The starting design is an antibody Fv that sits against a DUF370 domain-containing protein from an uncultured Clostridium species, mainly through its heavy-chain loops.

Target: MLVSIGFENYINKDEVVAVVSAKSAPSKRMIEGAREQNLLVDATMGKMTNTILVMKSRHVVLSHNMKGTIVKRFNSCIK

Starting design: VH: EVKLQESGGGLVQPGGSLKLSCATSGFTFEDYHMYWVRQTPEKRLEWVAYITNLIGRPYYPDTVKGRFTISRDNAKNTLYLQMSRLKSEDTAMYYCARGNNDGGLDYWGQGTTVTVSS VL: DIVLTQSPSSLSASLGDTITITCHASQNIKDDLSWYQQKPGNIPKLLIYKASSLQTGVPSRFSGSGSGTGFTLTISSLQPEDIATYYCQQSHGGTHTFGGGTKLEIK

A model of the two together, with the target as the first chain:
């Protein structure tokens, strides 16, 4: 099931472990770690990063959308 | 209180180099996009570069791409612009600015003047 | 590149007037447009972002409207401190451009 994360980018919600604010200290460490391991996916199209999605594959996906927006889309998705 | 202060401008010959700095305080620097914007002697405003929050991905217009490098040091709350192969059309007042979530530049520094002449 | 065309390039108006300044984008930029005021001798100041959102501390007599390619800044009840040059700026995608400016004088 694909869910929009902004700018015509989509994510498989069944592969998401966590949806968190990008601006906390733990999130910033996860972003840096993913970048160092070439596991960072930037879906912001140059807009500010507000949310990260932590994937089962250990990729970290950056989104401009607020986490509440993404969570609402996840919760309204019918399997 | 949000503060931005540019430094490093001056007179330089064509082909020369300068590095500008912008010291910031009063906000969580790492969380914001940061911008360099210049104002020409004809009073036109031109975007020169921006660098994204957190991961620091730079963006440039074609007019400066390959000659200018924007960077940020989040530990020092400082924005930089390395300028190389300067041309007369690079003569301007250079402003440091902070971007809001929607691309508006909500705080500006006082500017530093760069003059490129022989 | 996205070109912004401001109109008029200059205008003169009386205290208390309502004036409009337009900004035309060469491509659809949705609502990714901001307006700035630059008073003589001063740095630019953000007035409006996201086409119509008023920046904190800006008087409500400033308003913005439009989307897509056509945008308007409206200044009502002109005050003496409104003598300035006004610029639009787009932030659509990974590029930014400014309009050429509109110089406002109060007579």
């Amino acid at each position: 099931m694909l869910v929009s994360i902004g700018f015509e980018n989509y994510i498989n919600k069944d592969e998401v472990v966590a949806v968190v604010s990008a601006k906390s200290a733990p999130s910033k460490r996860m972003i840096e770690g993913a970048r160092e391991q070439n596991l960072l996916v930037d879906a912001t199209m140059g807009k500010m990063t507000n949310t990260i999605l932590v994937m089962k594959s250990r990729h970290v996906v950056l989104s401009h959308n607020m986490k509440g927006t993404i969570v609402k889309r996840f919760n309204s998705c019918i399997k | 209180e949000v503060k931005l202060q540019e430094s490093g401008g001056g007179l330089v010959q064509p082909g020369g180099s300068l590095k500008l700095s912008c010291a910031t305080s009063g906000f969580t620097f790492e969380d914001y996009h940061m911008y360099w914007v210049r104002q020409t002697p004809e009073k036109r405003l031109e975007w020169v570069a921006y660098i994204t929050n957190l991961i620091g991905r730079p963006y440039y217009p074609d007019t400066v791409k390959g000659r200018f490098t924007i960077s940020r040091d989040n530990a020092k709350n400082t924005l930089y612009l390395q300028m190389s192969r300067l041309k007369s059309e690079d003569t301007a007042m250079y402003y440091c600015a902070r971007g809001n979530n929607d691309g508006g530049l909500d705080y500006w520094g006082q500017g530093t003047t760069v003059t490129v002449s022989s | 590149d996205i070109v912004l065309t401001q109109s008029p390039s200059s205008l003169s108006a009386s205290l208390g007037d309502t004036i409009t300044i337009t900004c035309h984008a060469s491509q659809n930029i949705k609502d990714d447009l901001s307006w700035y005021q630059q008073k003589p001798g001063n740095i630019p100041k953000l007035l409006i972002y996201k086409a119509s959102s008023l920046q904190t501390g800006v008087p409500s007599r400033f308003s913005g409207s439009g989307s897509g390619t056509g945008f308007t800044l409206t200044i009502s009840s002109l005050q003496p401190e409104d003598i300035a040059t006004y610029y639009c700026q787009q932030s659509h995608g990974g590029t930014h451009t400014f309009g050429g400016g509109t110089k406002l004088e109060i007579k």

All structures and outcomes here are computed, and none is measured. Numbering is sequential along each chain.

Heavy-chain CDR-H1 presents acidic side chains to target Lys23 and Lys28, while CDR-H2 reaches target Leu40, Asp42 and Leu62. Both loops hydrogen-bond to the target loop spanning Gly46 to Thr49, whose Lys47 meets the light chain. Each variant is made from the best design so far, the incumbent, and compared with it.

The first variant has leucine in place of heavy-chain Tyr59, which rests on target Gly46, and tyrosine in place of light-chain Asp32, which pairs with target Lys47. Predicted affinity falls sharply. No reliable pose emerges, and neither substitution can be singled out.

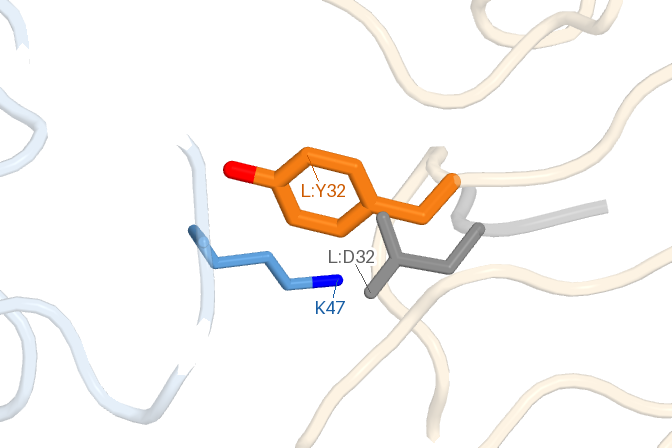
Tyrosine in place of light-chain Asp32 near target Lys47, with the old side chain gray, the new one orange and target residues blue. In every panel, a dashed line is a polar contact in that particular model; the text goes by what most predictions agree on, which may be fewer bonds.

Next comes alanine in place of heavy-chain Ile55, which packs against target Leu40 and Leu62 and hydrogen-bonds through its backbone to Arg35. The variant ranks far worse. Its pose is uncertain, but the starting interface may depend on this hydrophobic contact.

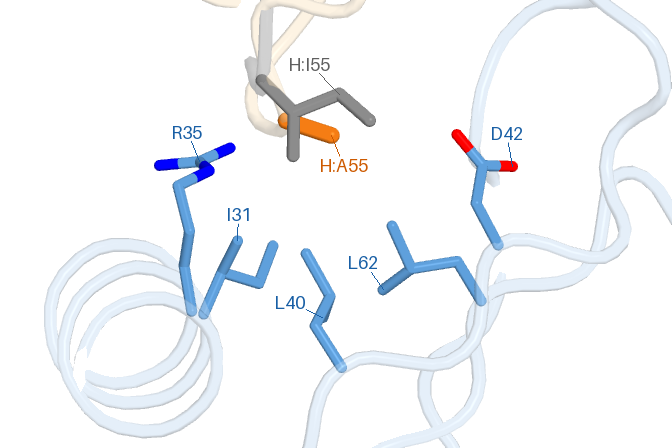
Alanine in place of heavy-chain Ile55, near target Leu40 and Leu62.

Heavy-chain His33 hydrogen-bonds to the backbone of target Gly46 and Met48 and leans on Met48. Glutamine in its place accompanies glutamate in place of heavy-chain Gly56, which grazes target Arg35. Predicted affinity is much lower. Glutamine loses the Gly46 bond, a plausible cost, and glutamate gains no firm contact.

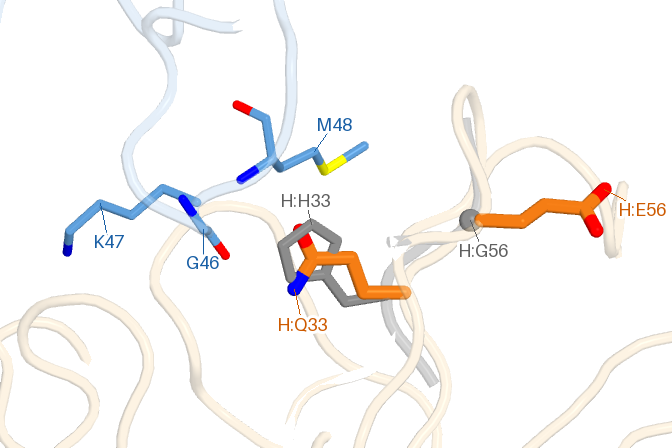
Heavy-chain Gln33 and Glu56 substitutions, with target Gly46 and Met48.

Asparagine in place of heavy-chain His33, facing the same target loop, is then tried alone. Predicted affinity rises, and this becomes the incumbent. Asn33 keeps the Gly46 bond and Met48 packing, though not the Met48 bond, while heavy-chain Thr52 and Ile55 gain contact with target Gly46 and Asp42, respectively. The short amide probably lets its neighbours settle closer.

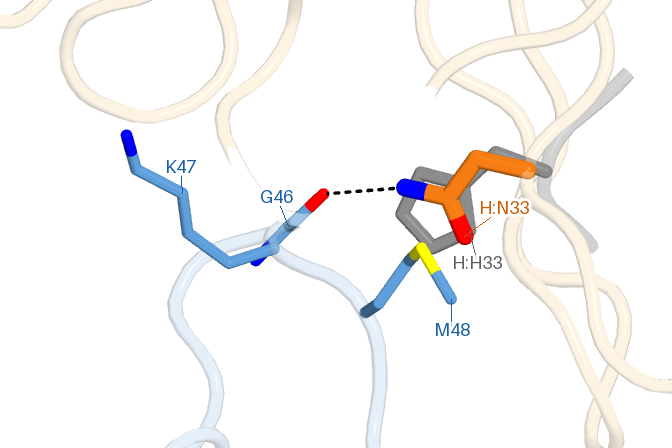
Asparagine in place of heavy-chain His33, near target Gly46 and Met48.

Tryptophan in place of heavy-chain Glu30, a salt-bridge partner of target Lys28, comes with leucine in place of heavy-chain Ile55, on the target's Leu40 and Leu62 patch. The pair underperforms in silico. Leucine preserves the isoleucine contacts, but Lys28 loses its bridges to heavy-chain positions 30 and 31, suggesting that tryptophan packing cannot replace charge pairing.

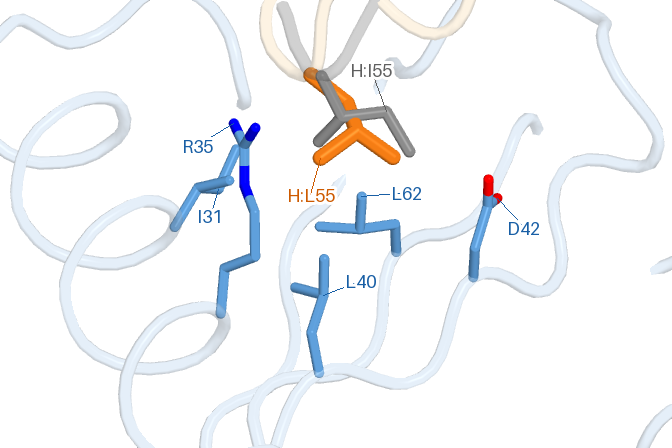
Leucine in place of heavy-chain Ile55, near target Leu40 and Leu62.

Another variant puts tyrosine in place of heavy-chain Thr52, against target Gly46, and leucine in place of heavy-chain Asn100, which brushes target Met48. It ranks much worse and yields no dependable pose. The ring may crowd the target loop, although its effect is not isolated.

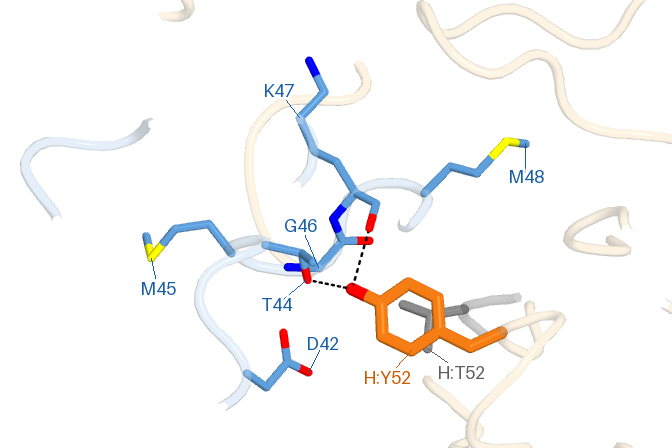
Tyrosine in place of heavy-chain Thr52, near target Gly46.

Heavy-chain Asn53 touches target Met48 and Thr49, bonding to the latter's backbone. Aspartate in its place is combined with isoleucine in place of heavy-chain Met34, which has no stable target contact. Predicted affinity is higher, and both are carried forward. Asp53 adds a salt bridge to target Lys23 and another hydrogen bond to Thr49, while Ile34 stays off the target. The new charge is the likelier cause, though Ile34 could help indirectly.

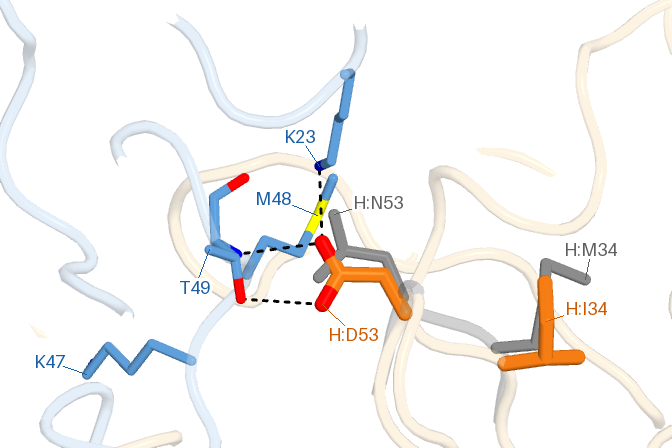
Heavy-chain Asp53 and Ile34 substitutions, with target Lys23 and Thr49.

The heavy chain next receives proline in place of Thr28, glycine in place of Tyr32 and glutamate in place of Leu54. The threonine skims target Lys28, the tyrosine rests on target Met48, and the leucine lies against target Lys23, Lys28 and Thr49. Predicted affinity drops steeply. Without a trustworthy pose, lost packing and altered loop shape remain only possibilities.

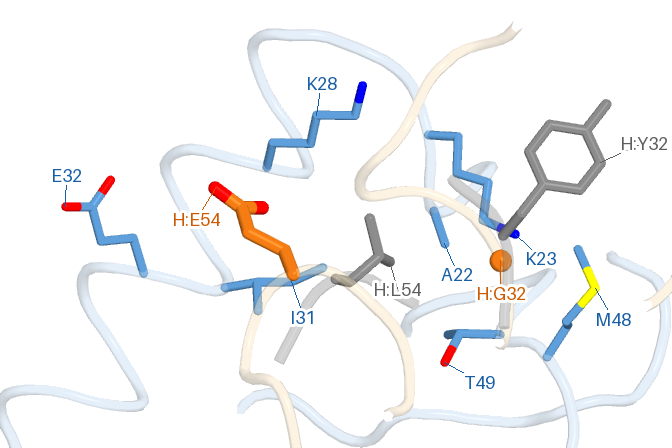
Heavy-chain Glu54 and Gly32 substitutions laid onto the earlier design's pose, with target Lys28 and Met48.

Lysine in place of light-chain His92 changes a residue with no persistent target contact. The ranking hardly moves, so the incumbent stays. Lys92 only grazes target Lys47, and a new backbone bond from light-chain Gly94 to target Met45 brings no evident benefit.

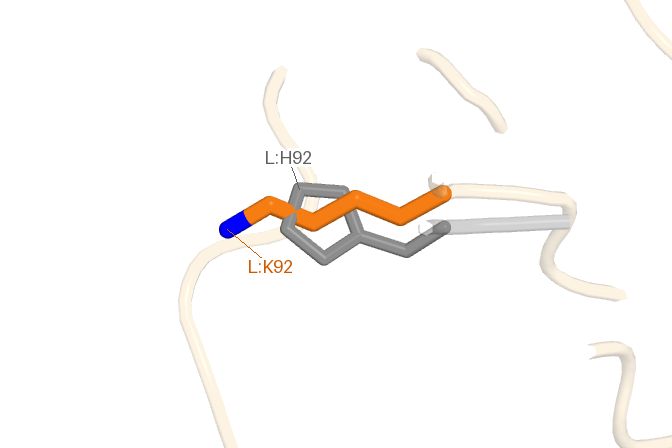
Lysine in place of light-chain His92.

Alanine in place of heavy-chain Ile55 returns, with the isoleucine now touching target Arg35, Leu40, Asp42 and Leu62. This time predicted affinity is about the same. Alanine retains only Asp42, but heavy-chain Leu54 picks up target Ala22 and Ile31. The substitutions adopted since the start apparently make a large side chain here dispensable.

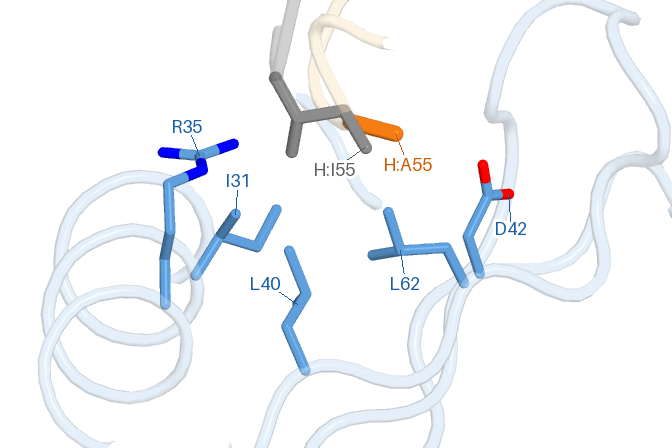
Alanine in place of heavy-chain Ile55, near target Ile31 and Asp42.

Glutamate in place of heavy-chain Asp31, which engages target Lys23 and Lys28, is paired with glutamine in place of heavy-chain Tyr59, over target Gly46. This variant underperforms badly in silico. Glu31 keeps the Lys28 bridge, but Lys23 loses its hydrogen bond there and its bridge to heavy-chain Asp53, and Gln59 leaves the target. Either disruption could be responsible.

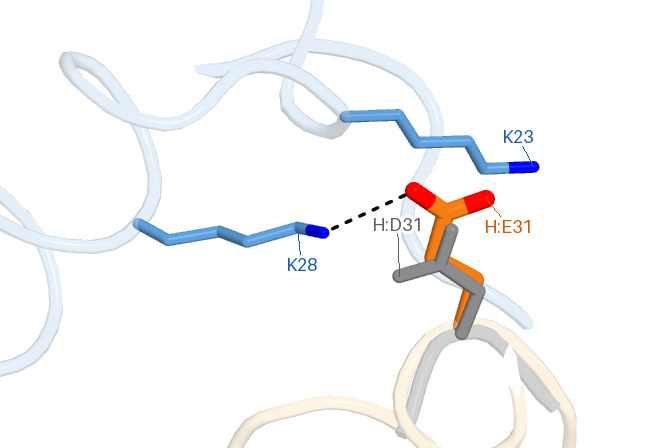
Glutamate in place of heavy-chain Asp31, near target Lys23 and Lys28.

Alanine in place of heavy-chain Ile55, on the hydrophobic patch, is now combined with lysine in place of the noncontacting light-chain His92. Predicted affinity holds level. As with the separate substitutions, heavy-chain Leu54 gains packing that may compensate, and Lys92 scarcely reaches target Lys47.

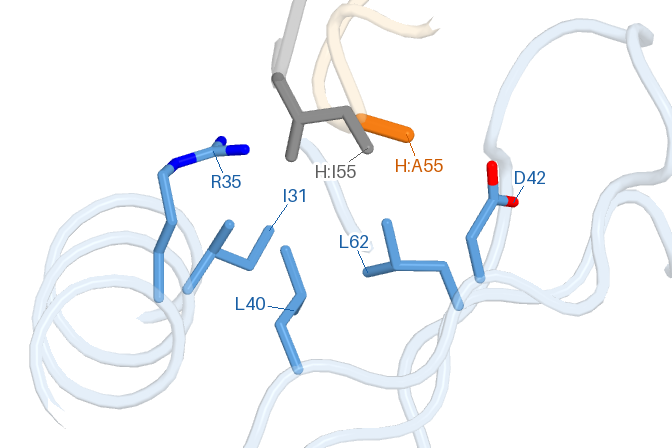
Alanine in place of heavy-chain Ile55, near target Arg35 and Asp42.

Serine goes in place of both heavy-chain Asp31 and Leu54, each a partner of target Lys23 and Lys28. The result ranks far worse. Ser54 hydrogen-bonds to target Thr49, seemingly too little to repay the loss of the aspartate's salt bridge and the leucine's packing.

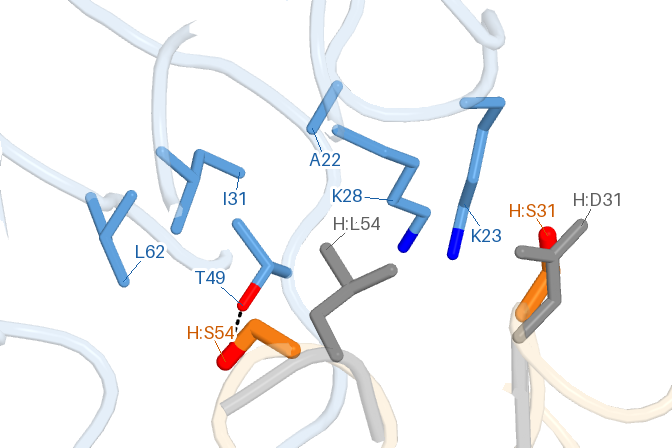
Heavy-chain Ser31 and Ser54 substitutions, with target Lys23, Lys28 and Thr49.

Alanine in place of heavy-chain Ile55, on the same patch as before, is joined by glutamate in place of heavy-chain Asp102 and histidine in place of light-chain Gln55, both without lasting target contacts. Predicted affinity is essentially unchanged. Glu102 and His55 remain unengaged, and extra packing by heavy-chain Leu54 may again offset the smaller alanine.

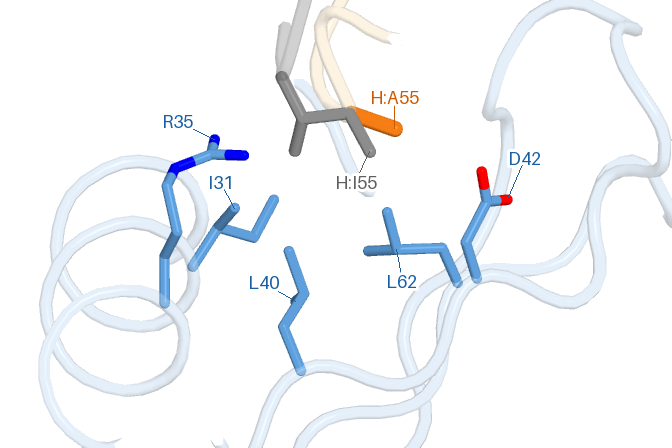
Alanine in place of heavy-chain Ile55, near target Leu40 and Asp42.

Phenylalanine in place of heavy-chain Leu54, against target Lys23, Lys28 and Thr49, comes with glycine in place of light-chain Ser91, whose backbone bonds to target Lys47. The variant roughly ties with the incumbent. Glycine keeps that bond and the ring adds target Ala22 and Ile31, but heavy-chain Asp31 and Asp53 lose contacts with Lys23, perhaps cancelling the gain.

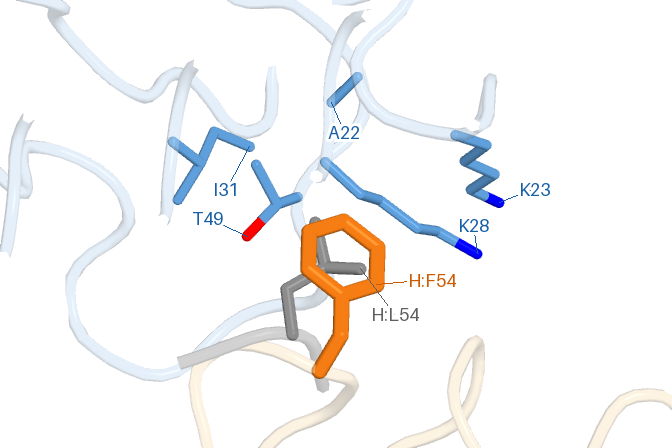
Phenylalanine in place of heavy-chain Leu54, near target Ala22 and Ile31.

Methionine in place of heavy-chain Ile55, on target Leu40 and Leu62, arrives with arginine in place of heavy-chain Gly56 and serine in place of light-chain Thr95, two residues lacking steady contacts. The combination outperforms the incumbent in silico and replaces it. Met55 still covers the patch, while Arg56 bridges to target Glu32 and lies against Arg35 despite their like charges. Ser95 stays clear. The new bridge plausibly helps, but no substitution is tested separately.

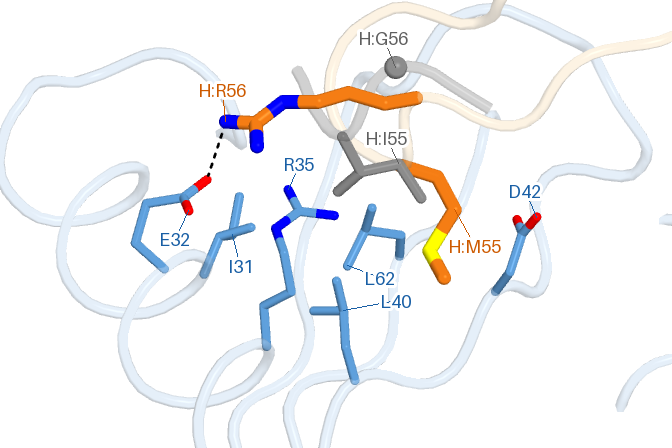
Heavy-chain Met55 and Arg56 substitutions, with target Glu32, Arg35 and Leu40.

Isoleucine in place of light-chain Asp32 alters the salt-bridge partner of target Lys47. Predicted affinity barely shifts, and aspartate stays. The bridge disappears, so it probably contributes little, as can happen when water competes for both charges.

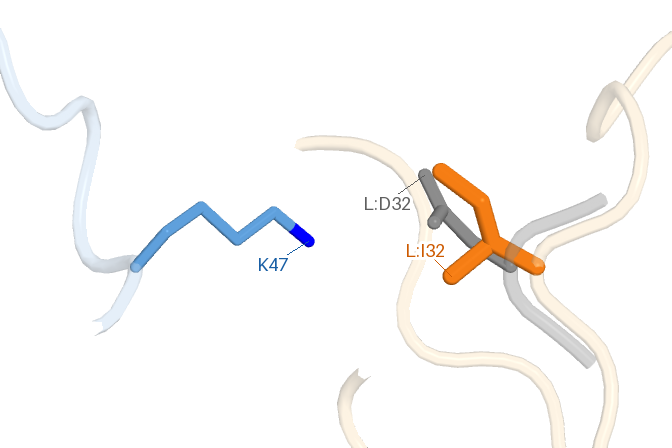
Isoleucine in place of light-chain Asp32, near target Lys47.

Glutamate in place of heavy-chain Arg56, the partner of target Glu32, is tried with glycine in place of heavy-chain Asn101, which hydrogen-bonds to target Asn50. Predicted affinity is far lower. Both interactions vanish, and an acid near Glu32 may add repulsion, but the costs cannot be apportioned.

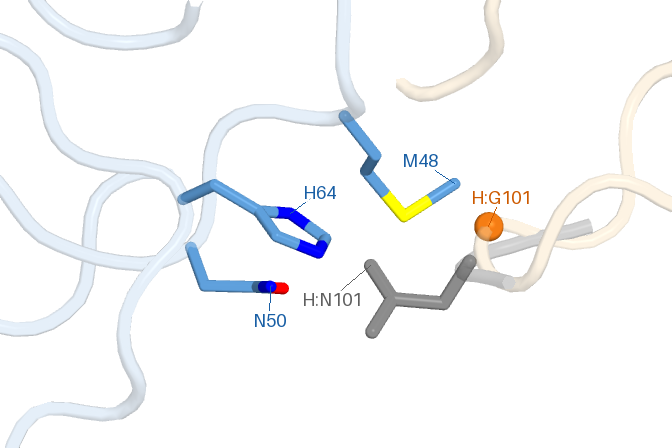
Glycine in place of heavy-chain Asn101, near target Met48, Asn50 and His64.

The best design overall carries heavy-chain Asn33, Ile34, Asp53, Met55 and Arg56 with light-chain Ser95. Its predicted affinity is far higher than the starting design's, and its interface is modelled with confidence.

Final design: VH: EVKLQESGGGLVQPGGSLKLSCATSGFTFEDYNIYWVRQTPEKRLEWVAYITDLMRRPYYPDTVKGRFTISRDNAKNTLYLQMSRLKSEDTAMYYCARGNNDGGLDYWGQGTTVTVSS VL: DIVLTQSPSSLSASLGDTITITCHASQNIKDDLSWYQQKPGNIPKLLIYKASSLQTGVPSRFSGSGSGTGFTLTISSLQPEDIATYYCQQSHGGSHTFGGGTKLEIK

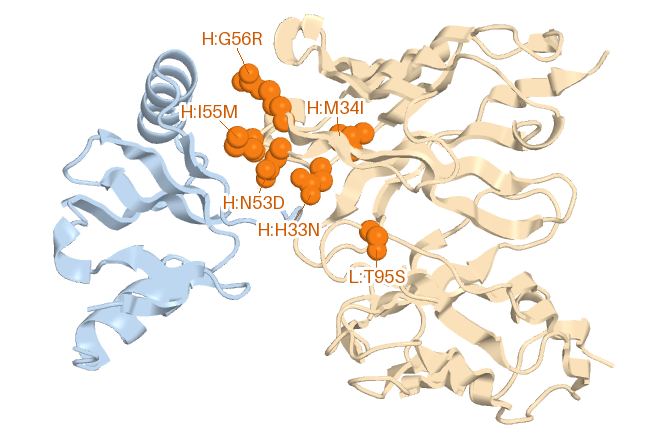
The final complex, with the target pale blue, the binder pale orange and side chains that differ from the start as orange spheres.

Against this target, the predictions favor an interface carried by CDR-H1 and CDR-H2. They prefer acids at heavy-chain positions 30, 31 and 53 for target Lys23 and Lys28, and arginine at heavy-chain 56 for target Glu32. Around target Gly46 they favor the short amide of heavy-chain Asn33, with small Thr52 and aromatic Tyr59 retained. Heavy-chain 54 suits a large hydrophobic side chain, whereas 55 takes isoleucine or methionine and tolerates alanine only after gains elsewhere.

Variants that remove the heavy-chain salt bridges, make heavy-chain 54 polar, enlarge Thr52 or replace Tyr59 or Asn101 of that chain rank worse and are best avoided, although this evidence comes from combined substitutions. The light-chain substitutions tested alone offer no predicted gain.